The target is bacterial ferrous iron transport protein A: MIPLSRTRRGLYRIRQIIGRRVSARLRDMGIMVGDTIEIVSPPPGPVIISKNNTRIGIGMGMSNRIIVEPVGVVDEKNHST

The starting antibody Fv, numbered sequentially along each chain: VH: QVQLVQSGAEVKKPGASVKVSCKASGYTFIFDVIHWVRQAPGQGLEWMGEILLINNIKNYNEKFNTRVTMTRDTSTSTVYMELSSLRSEDTAVYYCVLQDNSNPDYDRYYWGQGTTVTVSS VL: DIQLTQSPSFLSASVGDRVTITCSASTSVKFLEWYQQKPGKAPKLLIYTTSNLQSGVPSRFSGSGSGTEFTLTISSLQPEDFATYYCHQEADVGFTFGQGTKLEIK

All structures and changes in binding described here are predicted, and none has been measured.

What happens when the starting design takes heavy N55F/D107L? The mutant outperforms it in silico. In CDR-H2, heavy N55 only grazes target P3 and I67, whereas phenylalanine lies against target M1, I2 and P3. In CDR-H3, heavy D107 hardly reaches target R20, whereas leucine rests against it. Nonpolar side chains plausibly suit both the hydrophobic N-terminus and the arginine's hydrocarbon stem, though their shares cannot be separated. Light E90 loses its salt bridge to target R65, but the mutant becomes the best design so far.

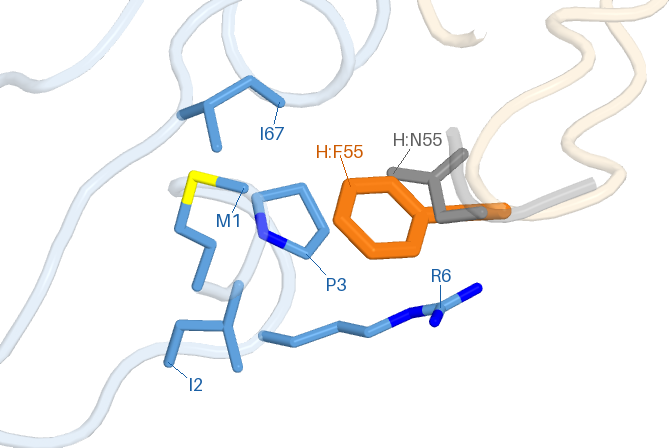
Heavy N55F near target M1, I2, P3, R6 and I67, with the old side chain gray, the new one orange and target residues blue. The close-ups each come from a single predicted structure, whose polar contacts are dashed; the description keeps to bonds found in a majority of the models.

What does adding light T50I/A91G do? The modelled interaction gets stronger. Light position 50, in CDR-L2, has no lasting contact with the target as either residue, and light position 91, in CDR-L3, only brushes target R21 before and after. The contacts do not explain the gain. Both mutations are carried forward, joining heavy N55F/D107L in the best design so far.

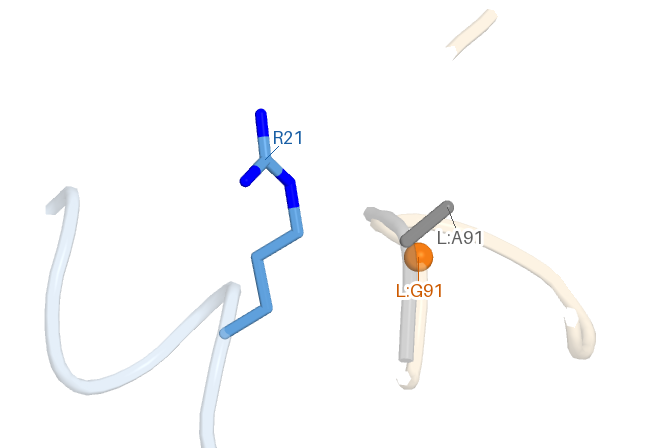
Light A91G beside target R21.

How does heavy F29D/L52Y fare? It underperforms by a wide margin in silico. Beforehand, heavy F29 in CDR-H1 skims target Q16 and heavy L52 in CDR-H2 leans on target R65. The mutant cannot be placed reliably on the target, so its contacts are unknown. A charge at position 29 may disturb the loop, or tyrosine may crowd position 52. Neither is kept.

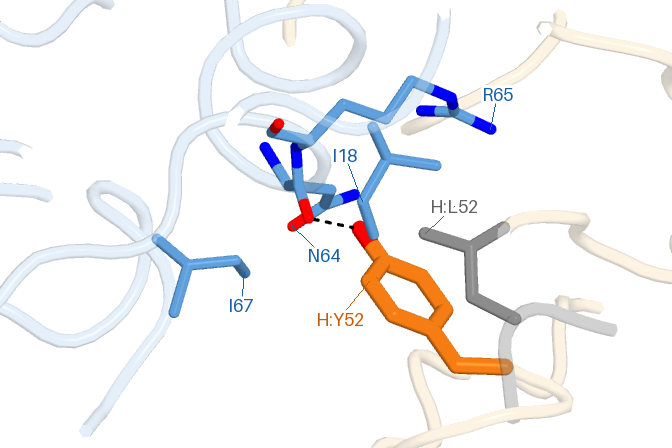
Heavy L52Y with target I18, N64, R65 and I67.

What comes of pairing heavy Y109N with light D92S? The modelled interaction gets weaker, and the pair is dropped. Heavy Y109 in CDR-H3 hydrogen bonds to target R20, a link the shorter asparagine loses. Light D92 in CDR-L3 forms salt bridges with target R21 and R25 and nestles against V22, R25 and M62. Serine keeps only a hydrogen bond to target R25 and the backbone hydrogen bond to target R65. Either loss could contribute.

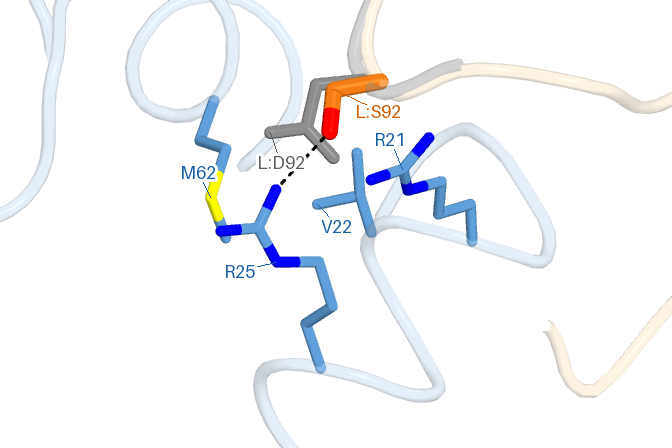
Light D92S among target R21, V22, R25 and M62.

Where does heavy L52I/K58T, in CDR-H2, leave the design? The modelled interaction is essentially unchanged. Isoleucine at heavy position 52 rests on target N64 where leucine rests on R65, and heavy position 58 stays clear of the target either way. An aliphatic side chain of the same size seems to be tolerated at 52. The best design so far stands.

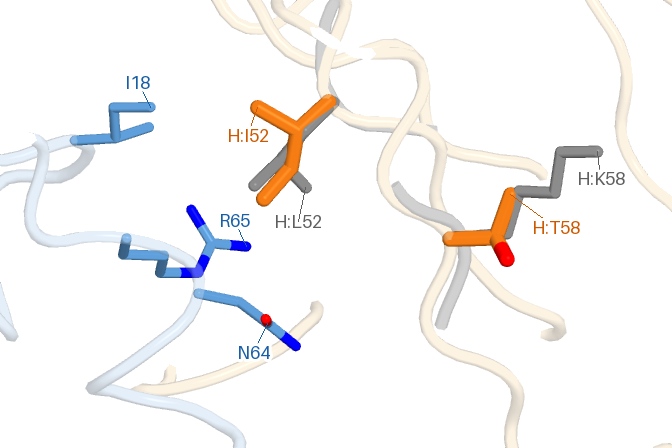
Heavy L52I/K58T, with target I18, N64 and R65.

What is the effect of heavy I54L/F55L in the same loop? This mutant underperforms the best design so far in silico and is set aside. Heavy position 54 still meets target I67, while leucine at heavy position 55 keeps target P3 but gives up M1 and I2. Reduced coverage of the N-terminus could matter, as could the different branching of leucine at 54.

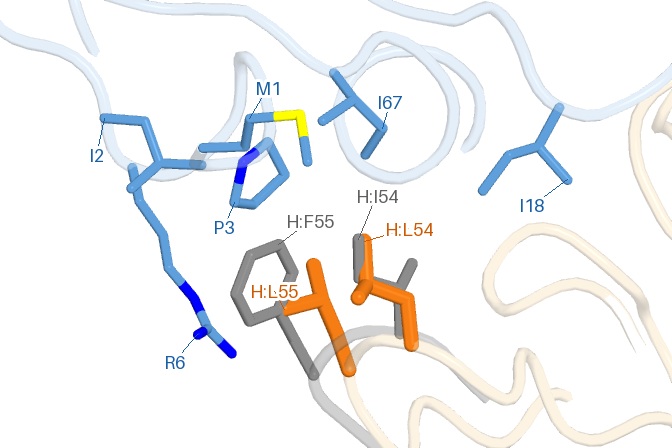
Heavy I54L/F55L near target M1, I2, P3, R6, I18 and I67.

And if heavy I54L comes with light T49N? The modelled interaction weakens, so neither is adopted. Heavy L54 touches target I67 as isoleucine does, and light N49 in CDR-L2 preserves the threonine's hydrogen bond to target R20. Only a framework contact, light I2 against target R21, disappears, which explains little. Two weaker mutants share heavy I54L, suggesting a preference for isoleucine, although the mutation is never tested alone.

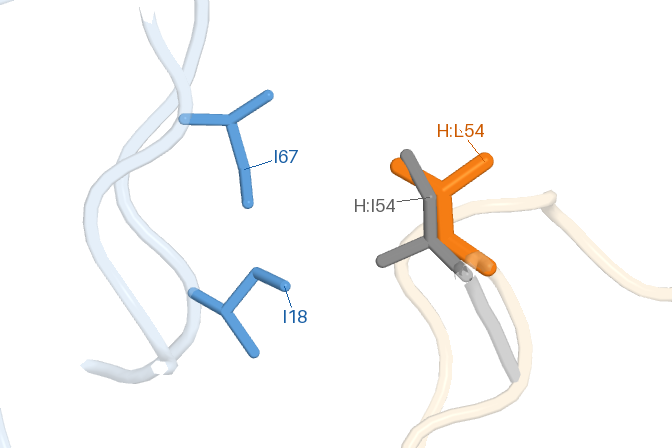
Heavy I54L beside target I18 and I67.

How does heavy F55S with light D92N compare? It performs about the same in silico and is not taken forward. Heavy S55 loses target M1 and I2, retains P3 and adds a backbone hydrogen bond to R6. Heavy I57 shifts from target P3 to R6. Light N92 replaces the salt bridges to target R21 and R25 with hydrogen bonds. The new links may offset the losses, which include heavy F31 against target I18 and light V93 against target G61. Neither the ring at heavy 55 nor the charge at light 92 appears indispensable in this combination.

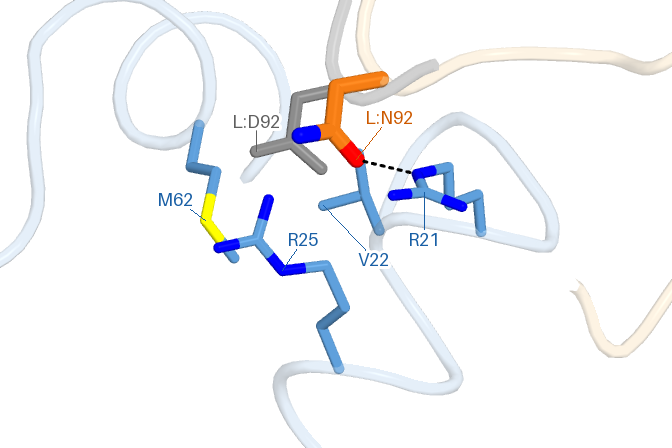
Light D92N among target R21, V22, R25 and M62.

What follows from heavy F31Y together with light F31L? The modelled interaction holds roughly level, leaving the best design so far in place. In CDR-H1, tyrosine keeps the phenylalanine's contacts with target Q16, I18 and I67, losing only M1. In CDR-L1, leucine stays on target R20 and trades A24 for R21. Both probably preserve enough nonpolar surface. The hydrogen bond from heavy Y109 to target R20 and the contact of light I2 with target R21 also vanish, so losing these need not be costly.

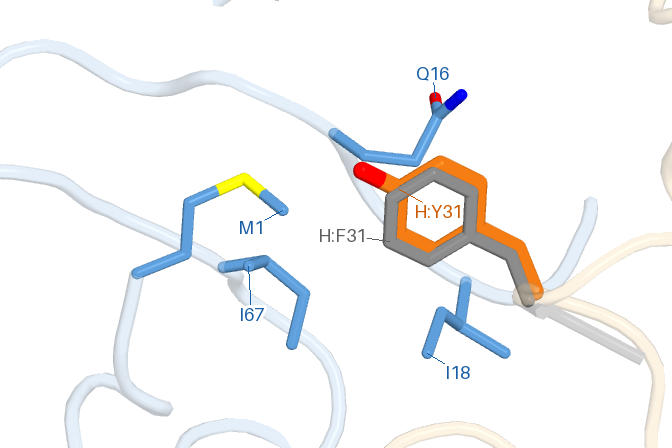
Heavy F31Y against target M1, Q16, I18 and I67.

What does heavy N101R with light K30D bring? The modelled interaction gets much weaker, and both are discarded. In CDR-H3, heavy N101 just grazes target I18 and G19, while arginine settles against I18. In CDR-L1, light K30 forms a salt bridge with target D28, while aspartate only skims A24. Heavy F31 also leaves target M1 and I67. Reversing a well-matched charge is a likely cost, and so is bringing another cation to an arginine-rich surface.

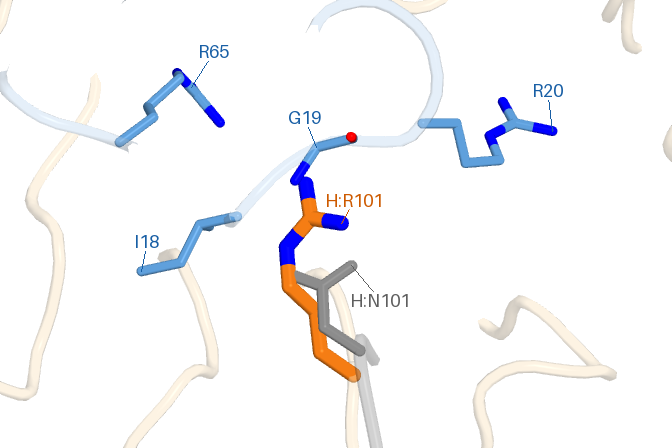
Heavy N101R near target I18, G19, R20 and R65.

How does the design respond to heavy L52G/Y109F? It underperforms heavily in silico, and the pair is not retained. Glycine has no side chain to replace the leucine's contact with target R65, and phenylalanine lacks the hydroxyl for a hydrogen bond to target R20. Heavy N101 gains a backbone hydrogen bond to target Q16. Since that R20 bond is lost harmlessly in another mutant, a gap or loosened loop at heavy 52 is a plausible suspect.

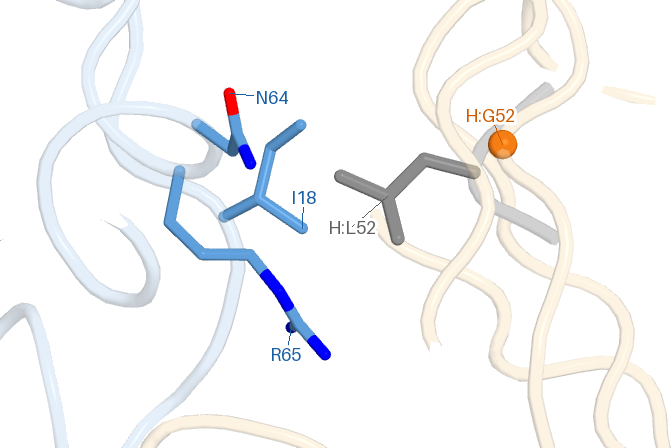
Heavy L52G with target I18, N64 and R65.

What about heavy F31V with light F31Y? The modelled interaction gets weaker, so the best design so far is unchanged. Heavy V31 only brushes target Q16, I18 and I67, which phenylalanine covers along with M1. Light Y31 keeps the contacts with target R20 and A24. Valine is probably too small for its patch, though heavy I57 also leaves target P3 and heavy Y109 lets go of target R20.

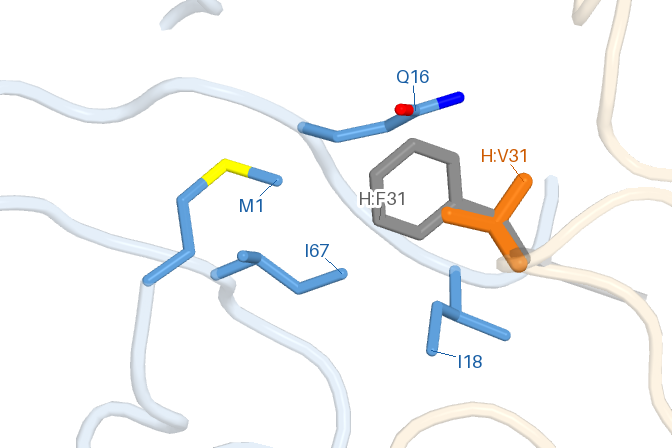
Heavy F31V near target M1, Q16, I18 and I67.

What results from heavy F29W and light E33Y? The mutant underperforms sharply in silico and goes no further. Heavy position 29 remains at the fringe of target Q16. Light E33 in CDR-L1 forms a salt bridge with target R20, whereas tyrosine scarcely meets it. Light E90 also loses its salt bridge to that arginine, and heavy Y109 its hydrogen bond. The breakup of this network probably matters, though tryptophan could also strain CDR-H1.

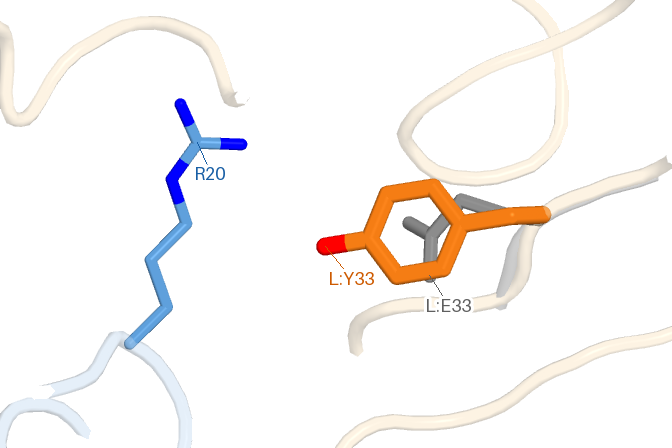
Light E33Y beside target R20.

How does heavy L52F/N101K turn out? The modelled interaction becomes far weaker, and neither mutation stays. Heavy F52 touches target I18 and N64 as well as R65, so wider contact is no guarantee of a better fit. Heavy K101 only skims target Q16 and I18, and heavy Y109 loses its bond to target R20. Both aromatics tried at heavy 52 and both cations tried at heavy 101 occur in much weaker mutants, so crowding and charge repulsion are each plausible.

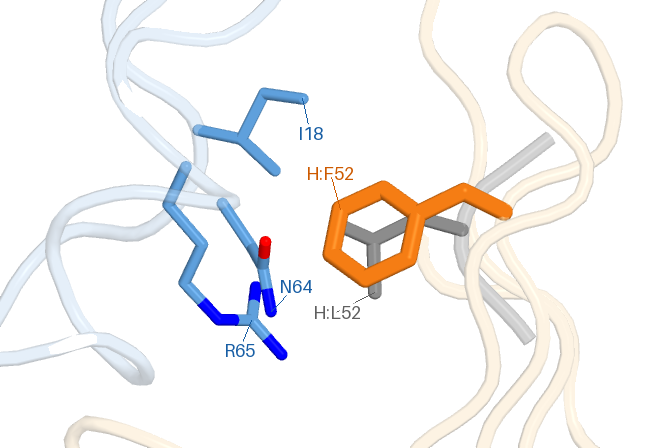
Heavy L52F with target I18, N64 and R65.

What happens with heavy F31I and light D92P? In silico, the pair underperforms severely and is left behind. Heavy I31 still meets target Q16, I18 and I67, but not M1. Light P92 touches target R21 and keeps the backbone hydrogen bond to R65, but forms neither salt bridge. Nearby, light E90 leaves target G19 and light V93 leaves target G61. Proline cannot hydrogen bond through its side chain and may reshape CDR-L3, although the loss of the ring at heavy 31 could also contribute.

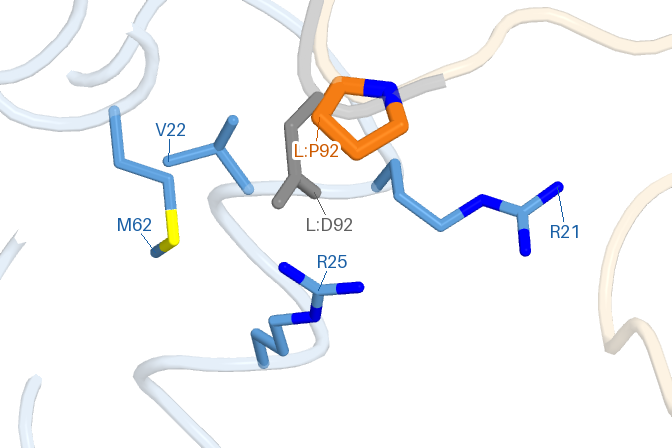
Light D92P among target R21, V22, R25 and M62.

Where does heavy L107A with light E90M lead? The modelled interaction weakens greatly, and the mutant is passed over. Heavy A107 falls almost out of reach of target R20. In CDR-L3, light M90 keeps the glutamate's contact with target G19 but loses both the salt bridge to R20 and the hydrogen bond to its backbone. Heavy Y109 releases target R20 too. Removing nonpolar cover and a countercharge from the same arginine probably accounts for the drop.

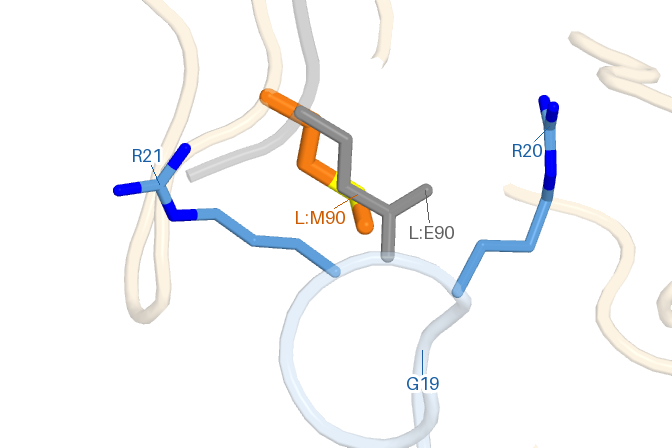
Light E90M near target G19, R20 and R21.

What does light F31L/D92N do? It underperforms in silico by a large margin and is not carried forward. Light L31 keeps target R20 but loses A24. Light N92 hydrogen bonds to target R25 but no longer engages R21 or V22, although light Q89 picks up a hydrogen bond to R21. Each mutation has appeared in a mutant that held level, where the new residue touched target R21. Here neither does, suggesting that tolerance of one mutation depends on what accompanies it.

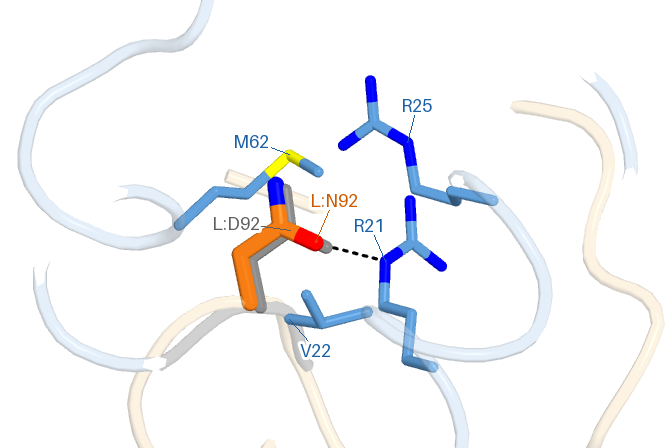
Light D92N with target R21, V22, R25 and M62.

How does heavy I57R with light E33D perform? The modelled interaction gets weaker, and both are left out. In CDR-H2, heavy I57 rests against target P3 and N64. Arginine keeps N64, loses P3 and puts a positive charge close to target R6. Light D33 preserves the salt bridge to target R20, while light I2 slips off target R21. Repulsion from R6 is a likely cause, but the shorter acid may play a part.

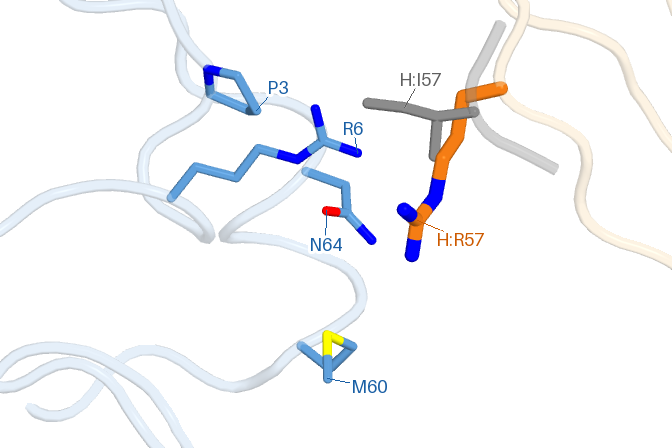
Heavy I57R near target P3, R6, M60 and N64.

The best design overall carries heavy N55F/D107L and light T50I/A91G. It far outperforms the starting design in silico, with moderate confidence in its predicted interface.

Its sequence is: VH: QVQLVQSGAEVKKPGASVKVSCKASGYTFIFDVIHWVRQAPGQGLEWMGEILLIFNIKNYNEKFNTRVTMTRDTSTSTVYMELSSLRSEDTAVYYCVLQDNSNPDYLRYYWGQGTTVTVSS VL: DIQLTQSPSFLSASVGDRVTITCSASTSVKFLEWYQQKPGKAPKLLIYTISNLQSGVPSRFSGSGSGTEFTLTISSLQPEDFATYYCHQEGDVGFTFGQGTKLEIK

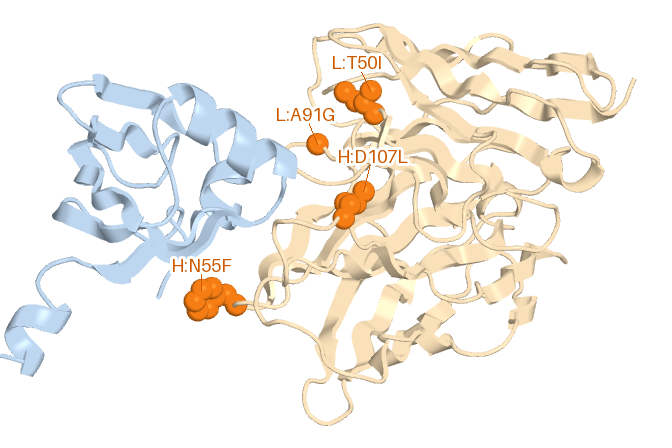
The whole final complex, with the target pale blue, the binder pale orange and side chains that differ from the start shown as orange spheres.

Against this target, the predictions favor a binder that meets arginines with both acids and nonpolar cover. Target R20 is central, with salt bridges from light E33 and E90, hydrogen bonds from light T49 and heavy Y109, and cover from heavy L107 and light F31. Light D92 pairs with target R21 and R25, and heavy E50 with target R65. Light K30 supplies the positive charge that suits target D28.

On the hydrophobic patch formed by target M1, I2, P3, I18 and I67, the predictions favor an aromatic at heavy 31 and isoleucine at heavy 54 and 57. Phenylalanine suits heavy 55, though serine is tolerated in one combination. Heavy 52 appears to need a medium-sized aliphatic side chain. Light I50 and G91 belong to the favored design without a clear explanation from contacts.

The predictions argue against cations at heavy 57 or 101, glycine or aromatics at heavy 52, replacing heavy F29, reversing the charge of light K30, proline at light 92, and removing the acids around target R20. Because every mutant changes two residues, these preferences remain inferences about individual positions.